# Substitutions in a nanobody against a CoA-binding domain protein

The target was a CoA-binding domain-containing protein from Bacteroidota.

Target sequence: MKKTTLVIGASLNESRYSNKAIRLLVENEINTLAIGIKEGEVSDVHICVEKELFENIDTVTLYINPIIQKGYYDYILSLKPVRVIFNPGTENNEFIEILKSNNILVEEACTLVLLSTNQYN

Starting nanobody, numbered sequentially along its chain: EVQLVESGGGLVQPGGSLTLSCAASGFTGLLLLMAWYRQAPGKKRELVAGITYNGTIYYMDSVKGRFTISRDNAKNSVYLQMNSLRAEDTAVYYCATMLLERGVVTLVWGQGTLVTVSS

Modelled complex:
């Protein structure tokens, strides 16, 4: 089964690092889903504005700050991902401890850098 | 305005060594990746080595064990120690970075420094 990445904090602005991450994920042939505050499409990936009931999520990559993350704890845990990536500016010790106590791998890294250096998978 | 300045290129014999340097200036924010790319005549530009903001290092297979990348955060500089140089290492070497400022990423390139490995 192909591994799926959910981007939380997706943006339609092409200069933002979450937008570039979606485009690079698609270029690397990774199944990509997205949640953001404004509905739209990036590289044929639809940005959902609601907490959709996605299944088979391997990786959640976060582009939301720790304050916004508080509203996502239960949702992300319910997805049962293998890994959660905290991109620069999103680091959250409280959530990191919650994820670790639920046997979810935590990676403090930039998704763009992981993809660019062939270290994402 | 952000700038990357490379130095250290030159002519060297096979088996020799060179150290490339790249200094970043004129920016605020976070350098997500400082990397060396190279481009030989008629070939695509390729990633040689990179070091991330949190210290993770990448090398392309053909240079692994011969090249060492390091970073001096105080000087915003990255270095590439190139040992056991071969003719196929001949290329223009470019320093590059991914600069993050307030959620915006910019890819910045240096002007390049020529490395020639020839007997």
């Amino acid at each position: 089964m192909k591994k799926t990445t959910l981007v939380i904090g997706a943006s339609l602005n092409e200069s933002r690092y979450s937008n570039k991450a979606i485009r690079l994920l698609v270029e690397n042939e990774i199944n990509t889903l997205a949640i953001g505050i404004k509905e739209g499409e990036v590289s044929d990936v639809h940005i959902c504005v609601e907490k959709e009931l996605f299944e088979n999520i391997d990786t959640v990559t976060l582009y939301i700050n720790p304050i916004i993350q508080k509203g996502y704890y239960d949702y992300i845990l319910s997805l049962k991902p293998v890994r959660v990536i905290f991109n620069p500016g999103t680091e959250n010790n409280e959530f990191i401890e919650i994820l670790k106590s639920n046997n979810i791998l935590v990676e403090e890294a930039c998704t763009l850098v992981l993809l660019s250096t062939n270290q994402y998978n | 305005e952000v700038q990357l300045v490379e130095s250290g290129g030159g002519l060297v014999q096979p088996g020799g060594s060179l150290t490339l340097s790249c200094a970043a200036s004129g920016f605020t924010g976070l350098l997500l990746l400082m990397a060396w790319y190279r481009q030989a005549p008629g070939k695509k530009r390729e990633l040689v080595a990179g070091i991330t903001y949190n210290g993770t290092i990448y090398y392309m297979d053909s240079v692994k064990g011969r090249f060492t990348i390091s970073r001096d955060n105080a000087k915003n500089s990255v270095y590439l120690q190139m040992n056991s140089l071969r003719a196929e290492d001949t290329a223009v070497y470019y320093c590059a970075t991914m600069l993050l400022e307030r959620g915006v990423v910019t890819l910045v390139w240096g002007q390049g420094t020529l490395v020639t490995v020839s007997s």

All structures and binding outcomes here were predicted by computation, and none was measured.

1. With threonine in place of the nanobody's Tyr53, predicted affinity fell far below that of the starting design, which remained the reference. The CDR2 tyrosine had rested against target Pro88, whereas the variant could not be placed reliably on the target. Aromatic rings stack well on proline, and threonine probably offered too little surface to do the same.

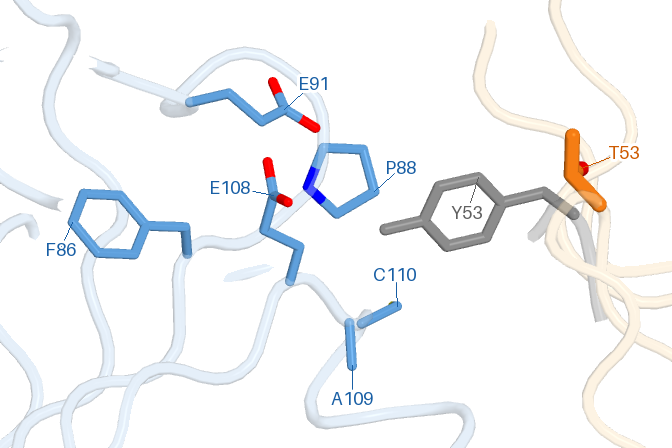
Threonine in place of Tyr53, overlaid on the reference pose, with the old side chain gray, the new one orange, and target residues including Pro88 and Ala109 blue. These views use one predicted model apiece and draw its polar contacts as dashes; a bond that most other predictions lack is treated as absent in the text.

2. With tyrosine in place of both Thr52 and Leu100, the complex was predicted to form much less readily. In the reference, Thr52 in CDR2 touched target Val113, and Leu100 in CDR3 lay against target Tyr17 and Pro88. The larger rings may have crowded these sites, but no dependable pose emerged, and neither substitution could be blamed alone.

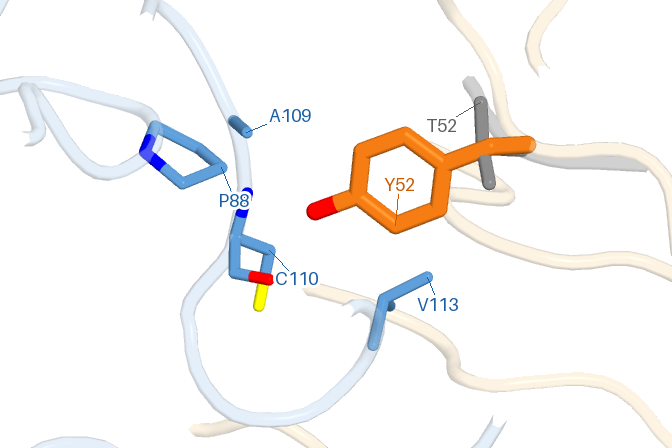
Tyrosine in place of Thr52, overlaid on the reference pose near target Pro88, Cys110 and Val113.

3. With valine in place of Gly103 and glutamine in place of Val105, the modelled interface bound far worse. The original CDR3 residues had formed backbone hydrogen bonds with target Tyr17 and Ser15, respectively, and Val105 also nestled against target Tyr17, Lys20 and Leu112. The variant's placement was uncertain, so reduced loop flexibility and lost nonpolar packing were only possible explanations.

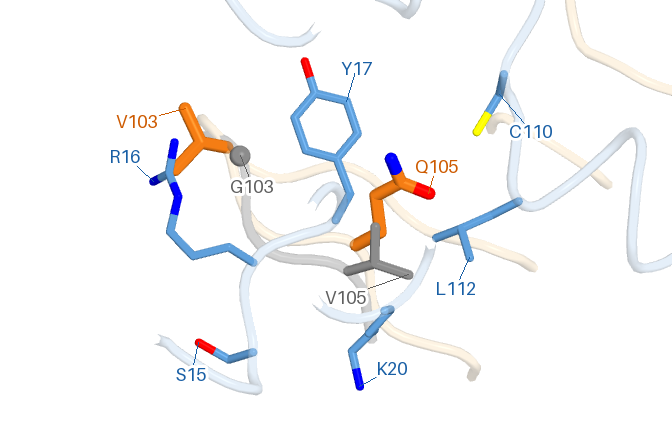
Valine in place of Gly103 and glutamine in place of Val105, overlaid on the reference pose beside target Ser15, Tyr17, Lys20 and Leu112.

4. The variant with arginine in place of Thr56 and aspartate in place of Gly103 was predicted to bind more strongly and became the reference. In CDR2, Thr56 had only grazed target Gln119, while arginine formed a salt bridge with target Glu107 and leaned on Leu114. Asp103 kept the backbone bond to target Tyr17 and added packing against it. These gains apparently outweighed the loss of Leu100's contact with target Pro88 and Arg102's hydrogen bond to target Arg16, although each substitution's share was unknown.

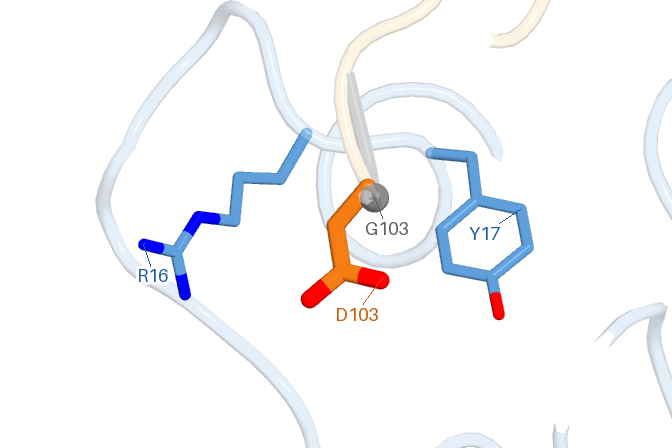
Aspartate in place of Gly103, beside target Arg16 and Tyr17.

5. Methionine in place of Tyr53, together with tyrosine in place of Ile57, was expected to weaken binding. Position 57 kept its backbone hydrogen bond to target Gln119, but Met53 lost the contact with target Pro88. That loss was a plausible cause, though not an isolated one, and it came alongside a new contact between nanobody Met98 and target Leu112.

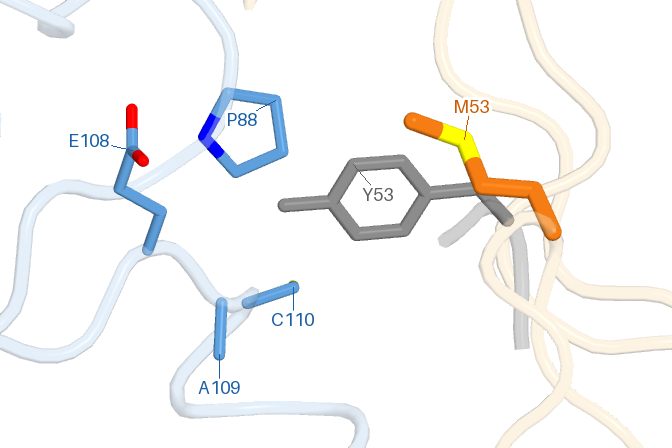
Methionine in place of Tyr53, near target Pro88, Glu108 and Ala109.

6. Aspartate in place of Leu107 gave a predicted affinity gain and was carried into the reference. Neither side chain at this CDR3 position touched the target consistently, but the backbone of nanobody Val105 gained a hydrogen bond to target Lys20. The benefit may have come indirectly, through the shape of the loop.

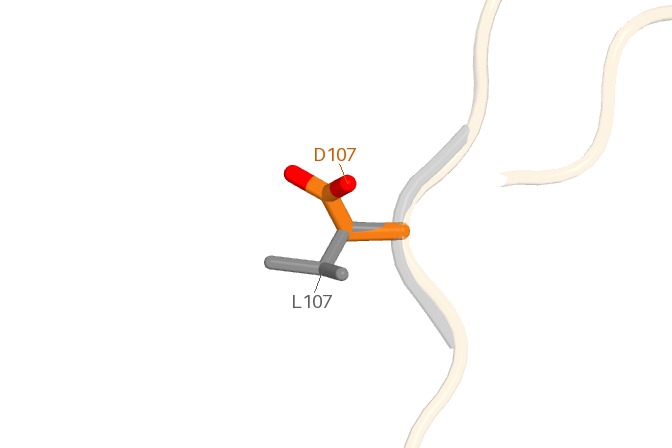
Aspartate in place of Leu107, with no target residue near enough to be drawn.

7. With tyrosine in place of Asn54, computed affinity dropped sharply relative to the reference. This CDR2 asparagine had hydrogen-bonded to the backbone of target Glu108. Tyrosine instead covered target Pro88, Glu108 and Ala109 and hydrogen-bonded to Glu91, while nanobody Leu30 and Tyr53 both came away from Pro88. The bulky ring seemed to make its contacts at its neighbours' expense.

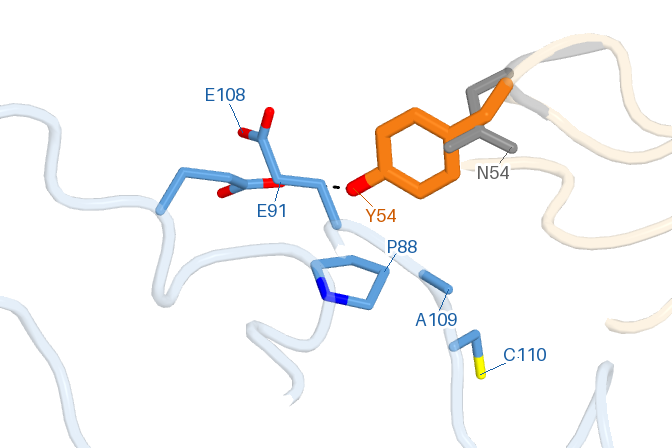
Tyrosine in place of Asn54, among target Pro88, Glu91, Glu108 and Ala109.

8. With lysine in place of Leu32, the modelled complex formed far less readily. The CDR1 lysine still touched target Pro88 and added a salt bridge to Glu91, but the nanobody shifted. Its Leu47 and Arg56 gained packing, while Leu30 lost target Pro88 and Leu33 lost target Val113 and Thr117. The new charge pair apparently could not repay the disturbed hydrophobic contacts.

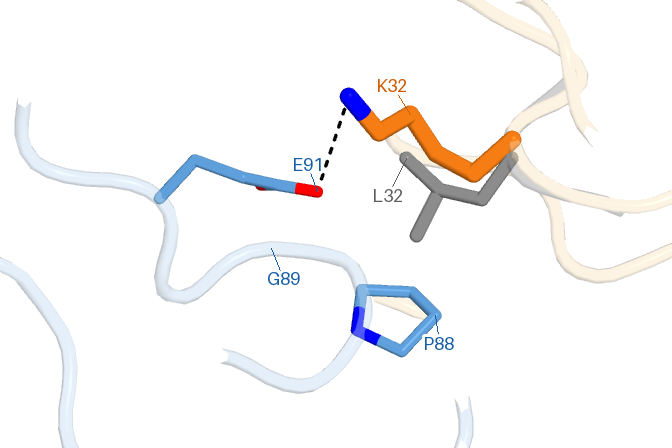
Lysine in place of Leu32, with the reference overlaid on the new pose near target Pro88, Gly89 and Glu91.

9. With valine in place of Leu100, the interface was predicted to bind much worse. Leucine had reached target Tyr17, but valine made no lasting contact. Nanobody Asp103 also lost its packing against that tyrosine, and Leu30 left target Pro88. Both side chains are hydrophobic, which suggested that length and shape mattered here.

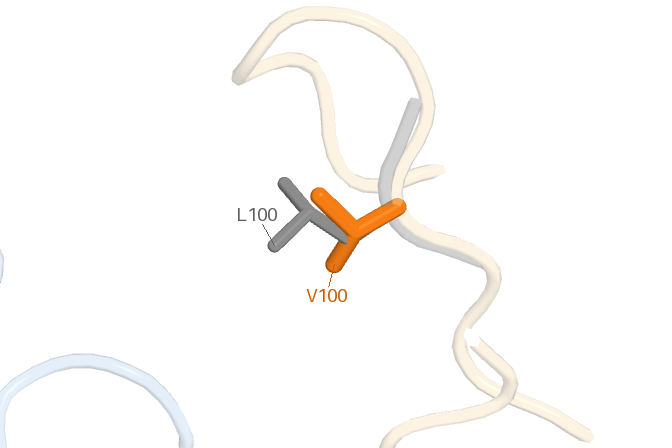
Valine in place of Leu100, with the reference overlaid on the new pose and no target residue close enough to show.

10. The variant with alanine in place of Tyr53 was expected to bind far more weakly than the reference. The ring's contact with target Pro88 disappeared, as did Leu30's contact with that proline, Thr52's with target Val113, and Asn54's bond to target Glu108. Together with rounds 1 and 5, this suggested that the tyrosine helped seat the surrounding residues.

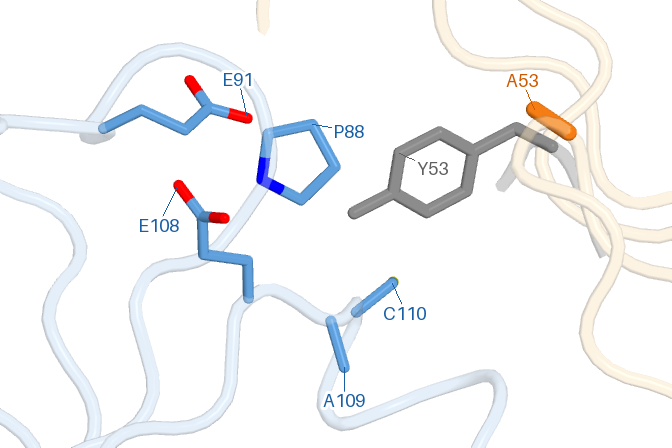
Alanine in place of Tyr53, near target Pro88, Glu108 and Ala109.

11. Aspartate in place of Leu33 was predicted to weaken binding greatly. The CDR1 leucine had spanned Val113 and Thr117 on a target helix, whereas aspartate reached only Val113. Nanobody Met98 gained contact with that valine, and Arg56 lost target Gln119. Pressing a carboxylate against a nonpolar surface strips away its water, a likely cost here.

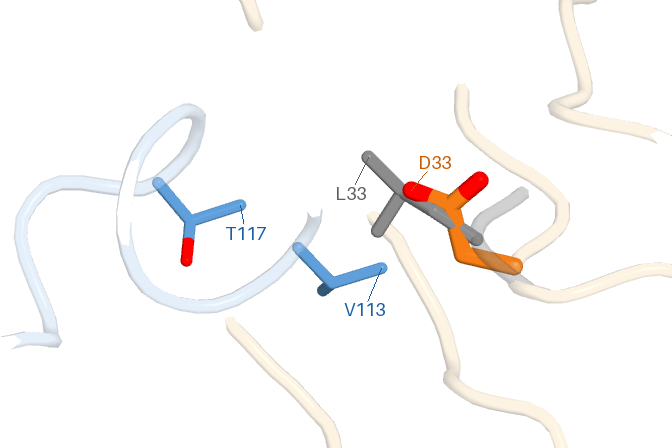
Aspartate in place of Leu33, beside target Val113 and Thr117.

12. Alanine in place of Thr52 brought a gain in predicted affinity and joined the reference. Alanine only brushed target Val113, where threonine had packed. However, nanobody Tyr53 now reached target Ala109, Met98 met target Leu112, and the Ile57 backbone hydrogen-bonded to target Gln119. The smaller side chain may have let its neighbours settle more closely.

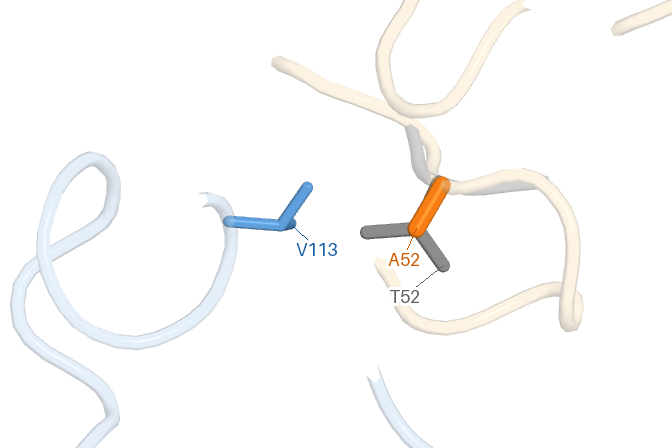
Alanine in place of Thr52, beside target Val113.

13. With histidine in place of Tyr58, predicted affinity stayed about level, and the reference was kept. Both rings at this CDR2 position lay against target Thr117. Histidine added a hydrogen bond to that residue's backbone, with no evident net benefit.

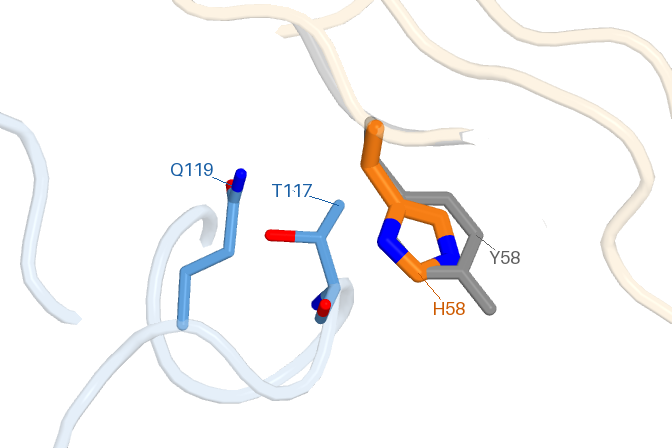
Histidine in place of Tyr58, beside target Thr117 and Gln119.

14. With methionine in place of Ala52, the complex was expected to form less readily. Methionine touched target Val113, Leu114, Thr117 and Gln119, where alanine had hardly reached Val113, so the contacts alone did not explain the decline. A preference for a small residue would fit this result and those of rounds 2 and 12.

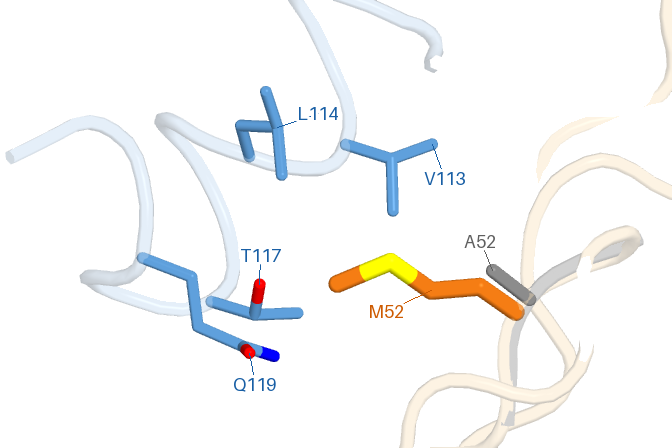
Methionine in place of Ala52, among target Val113, Leu114, Thr117 and Gln119.

15. With leucine in place of Arg56 and glutamate in place of Leu100, the computed interface bound far worse. Leu56 still touched target Gln119 but lost the Glu107 salt bridge and the Leu114 contact. Glu100 kept target Tyr17 but lost Pro88. Nanobody Leu30 and Leu32 also left that proline, with Leu32 meeting target Tyr17, and Tyr53 lost target Ala109. Either removing a charge pair or bringing charge into a nonpolar patch could have been responsible.

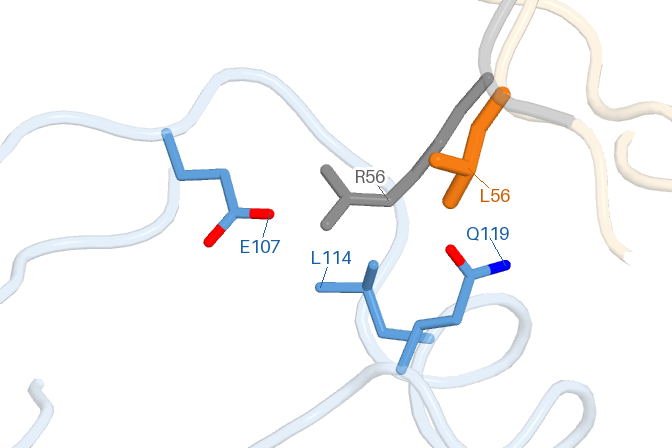
Leucine in place of Arg56, near target Glu107, Leu114 and Gln119.

16. The variant with isoleucine in place of Val104 was predicted to bind on par with the reference and was not retained. Isoleucine preserved this CDR3 position's contact with target Ser15 and extended to Arg16, but the extra carbon seemed to add little.

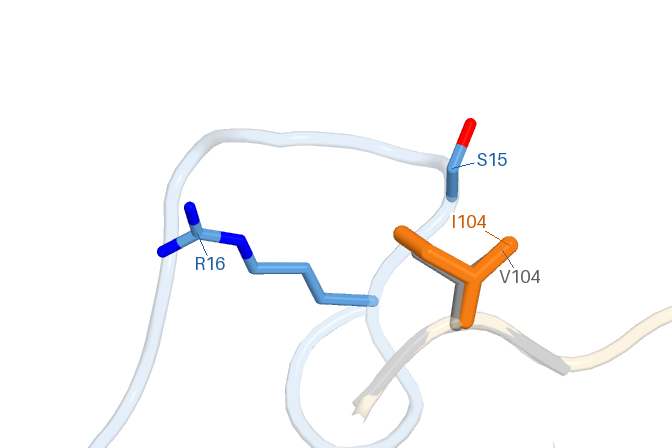
Isoleucine in place of Val104, beside target Ser15 and Arg16.

The best design overall was the reference from round 12, predicted to bind far better than the start, with a confidently modelled interface. It carried alanine in place of Thr52, arginine in place of Thr56, and aspartate in place of both Gly103 and Leu107.

Final nanobody: EVQLVESGGGLVQPGGSLTLSCAASGFTGLLLLMAWYRQAPGKKRELVAGIAYNGRIYYMDSVKGRFTISRDNAKNSVYLQMNSLRAEDTAVYYCATMLLERDVVTDVWGQGTLVTVSS

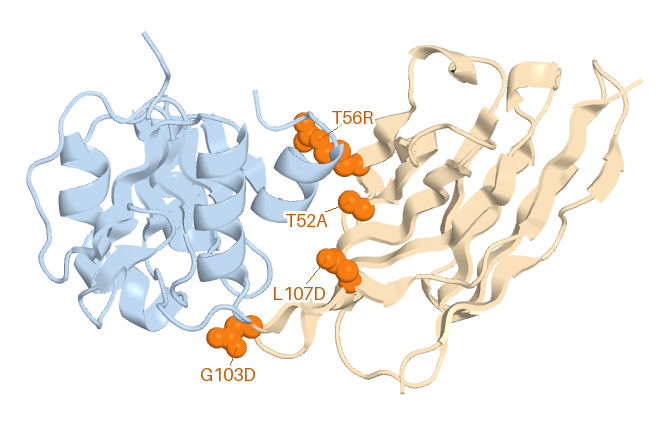
The whole final complex, with the target pale blue, the nanobody pale orange, and side chains that differ from the start as orange spheres.

The predictions favored a binder that surrounded target Pro88 with leucines at positions 30, 32 and 100 and tyrosine at 53, with Leu100 also reaching target Tyr17. Along the target helix bearing Val113 and Thr117, they favored leucine at 33, accompanied by framework Leu47, a small residue at 52, and either tyrosine or histidine at 58.

Polar contacts completed the preferred interface. Nanobody Asn54 bonded to the backbone of target Glu108, and Arg56 paired with target Glu107. Asp103, introduced together with Arg56, paired with target Arg16 in the final model. The CDR3 backbone bonded to target Ser15, Tyr17 and Lys20, with Val105 supplying nonpolar packing, and aspartate was preferred to leucine at 107 despite making no steady contact.

The predictions argued against removing the ring at 53, shortening Leu100, placing lysine at 32 or aspartate at 33, and adding bulk at 52 or 54. A side chain's own new contacts were a poor guide unless the rest of the interface was considered with them.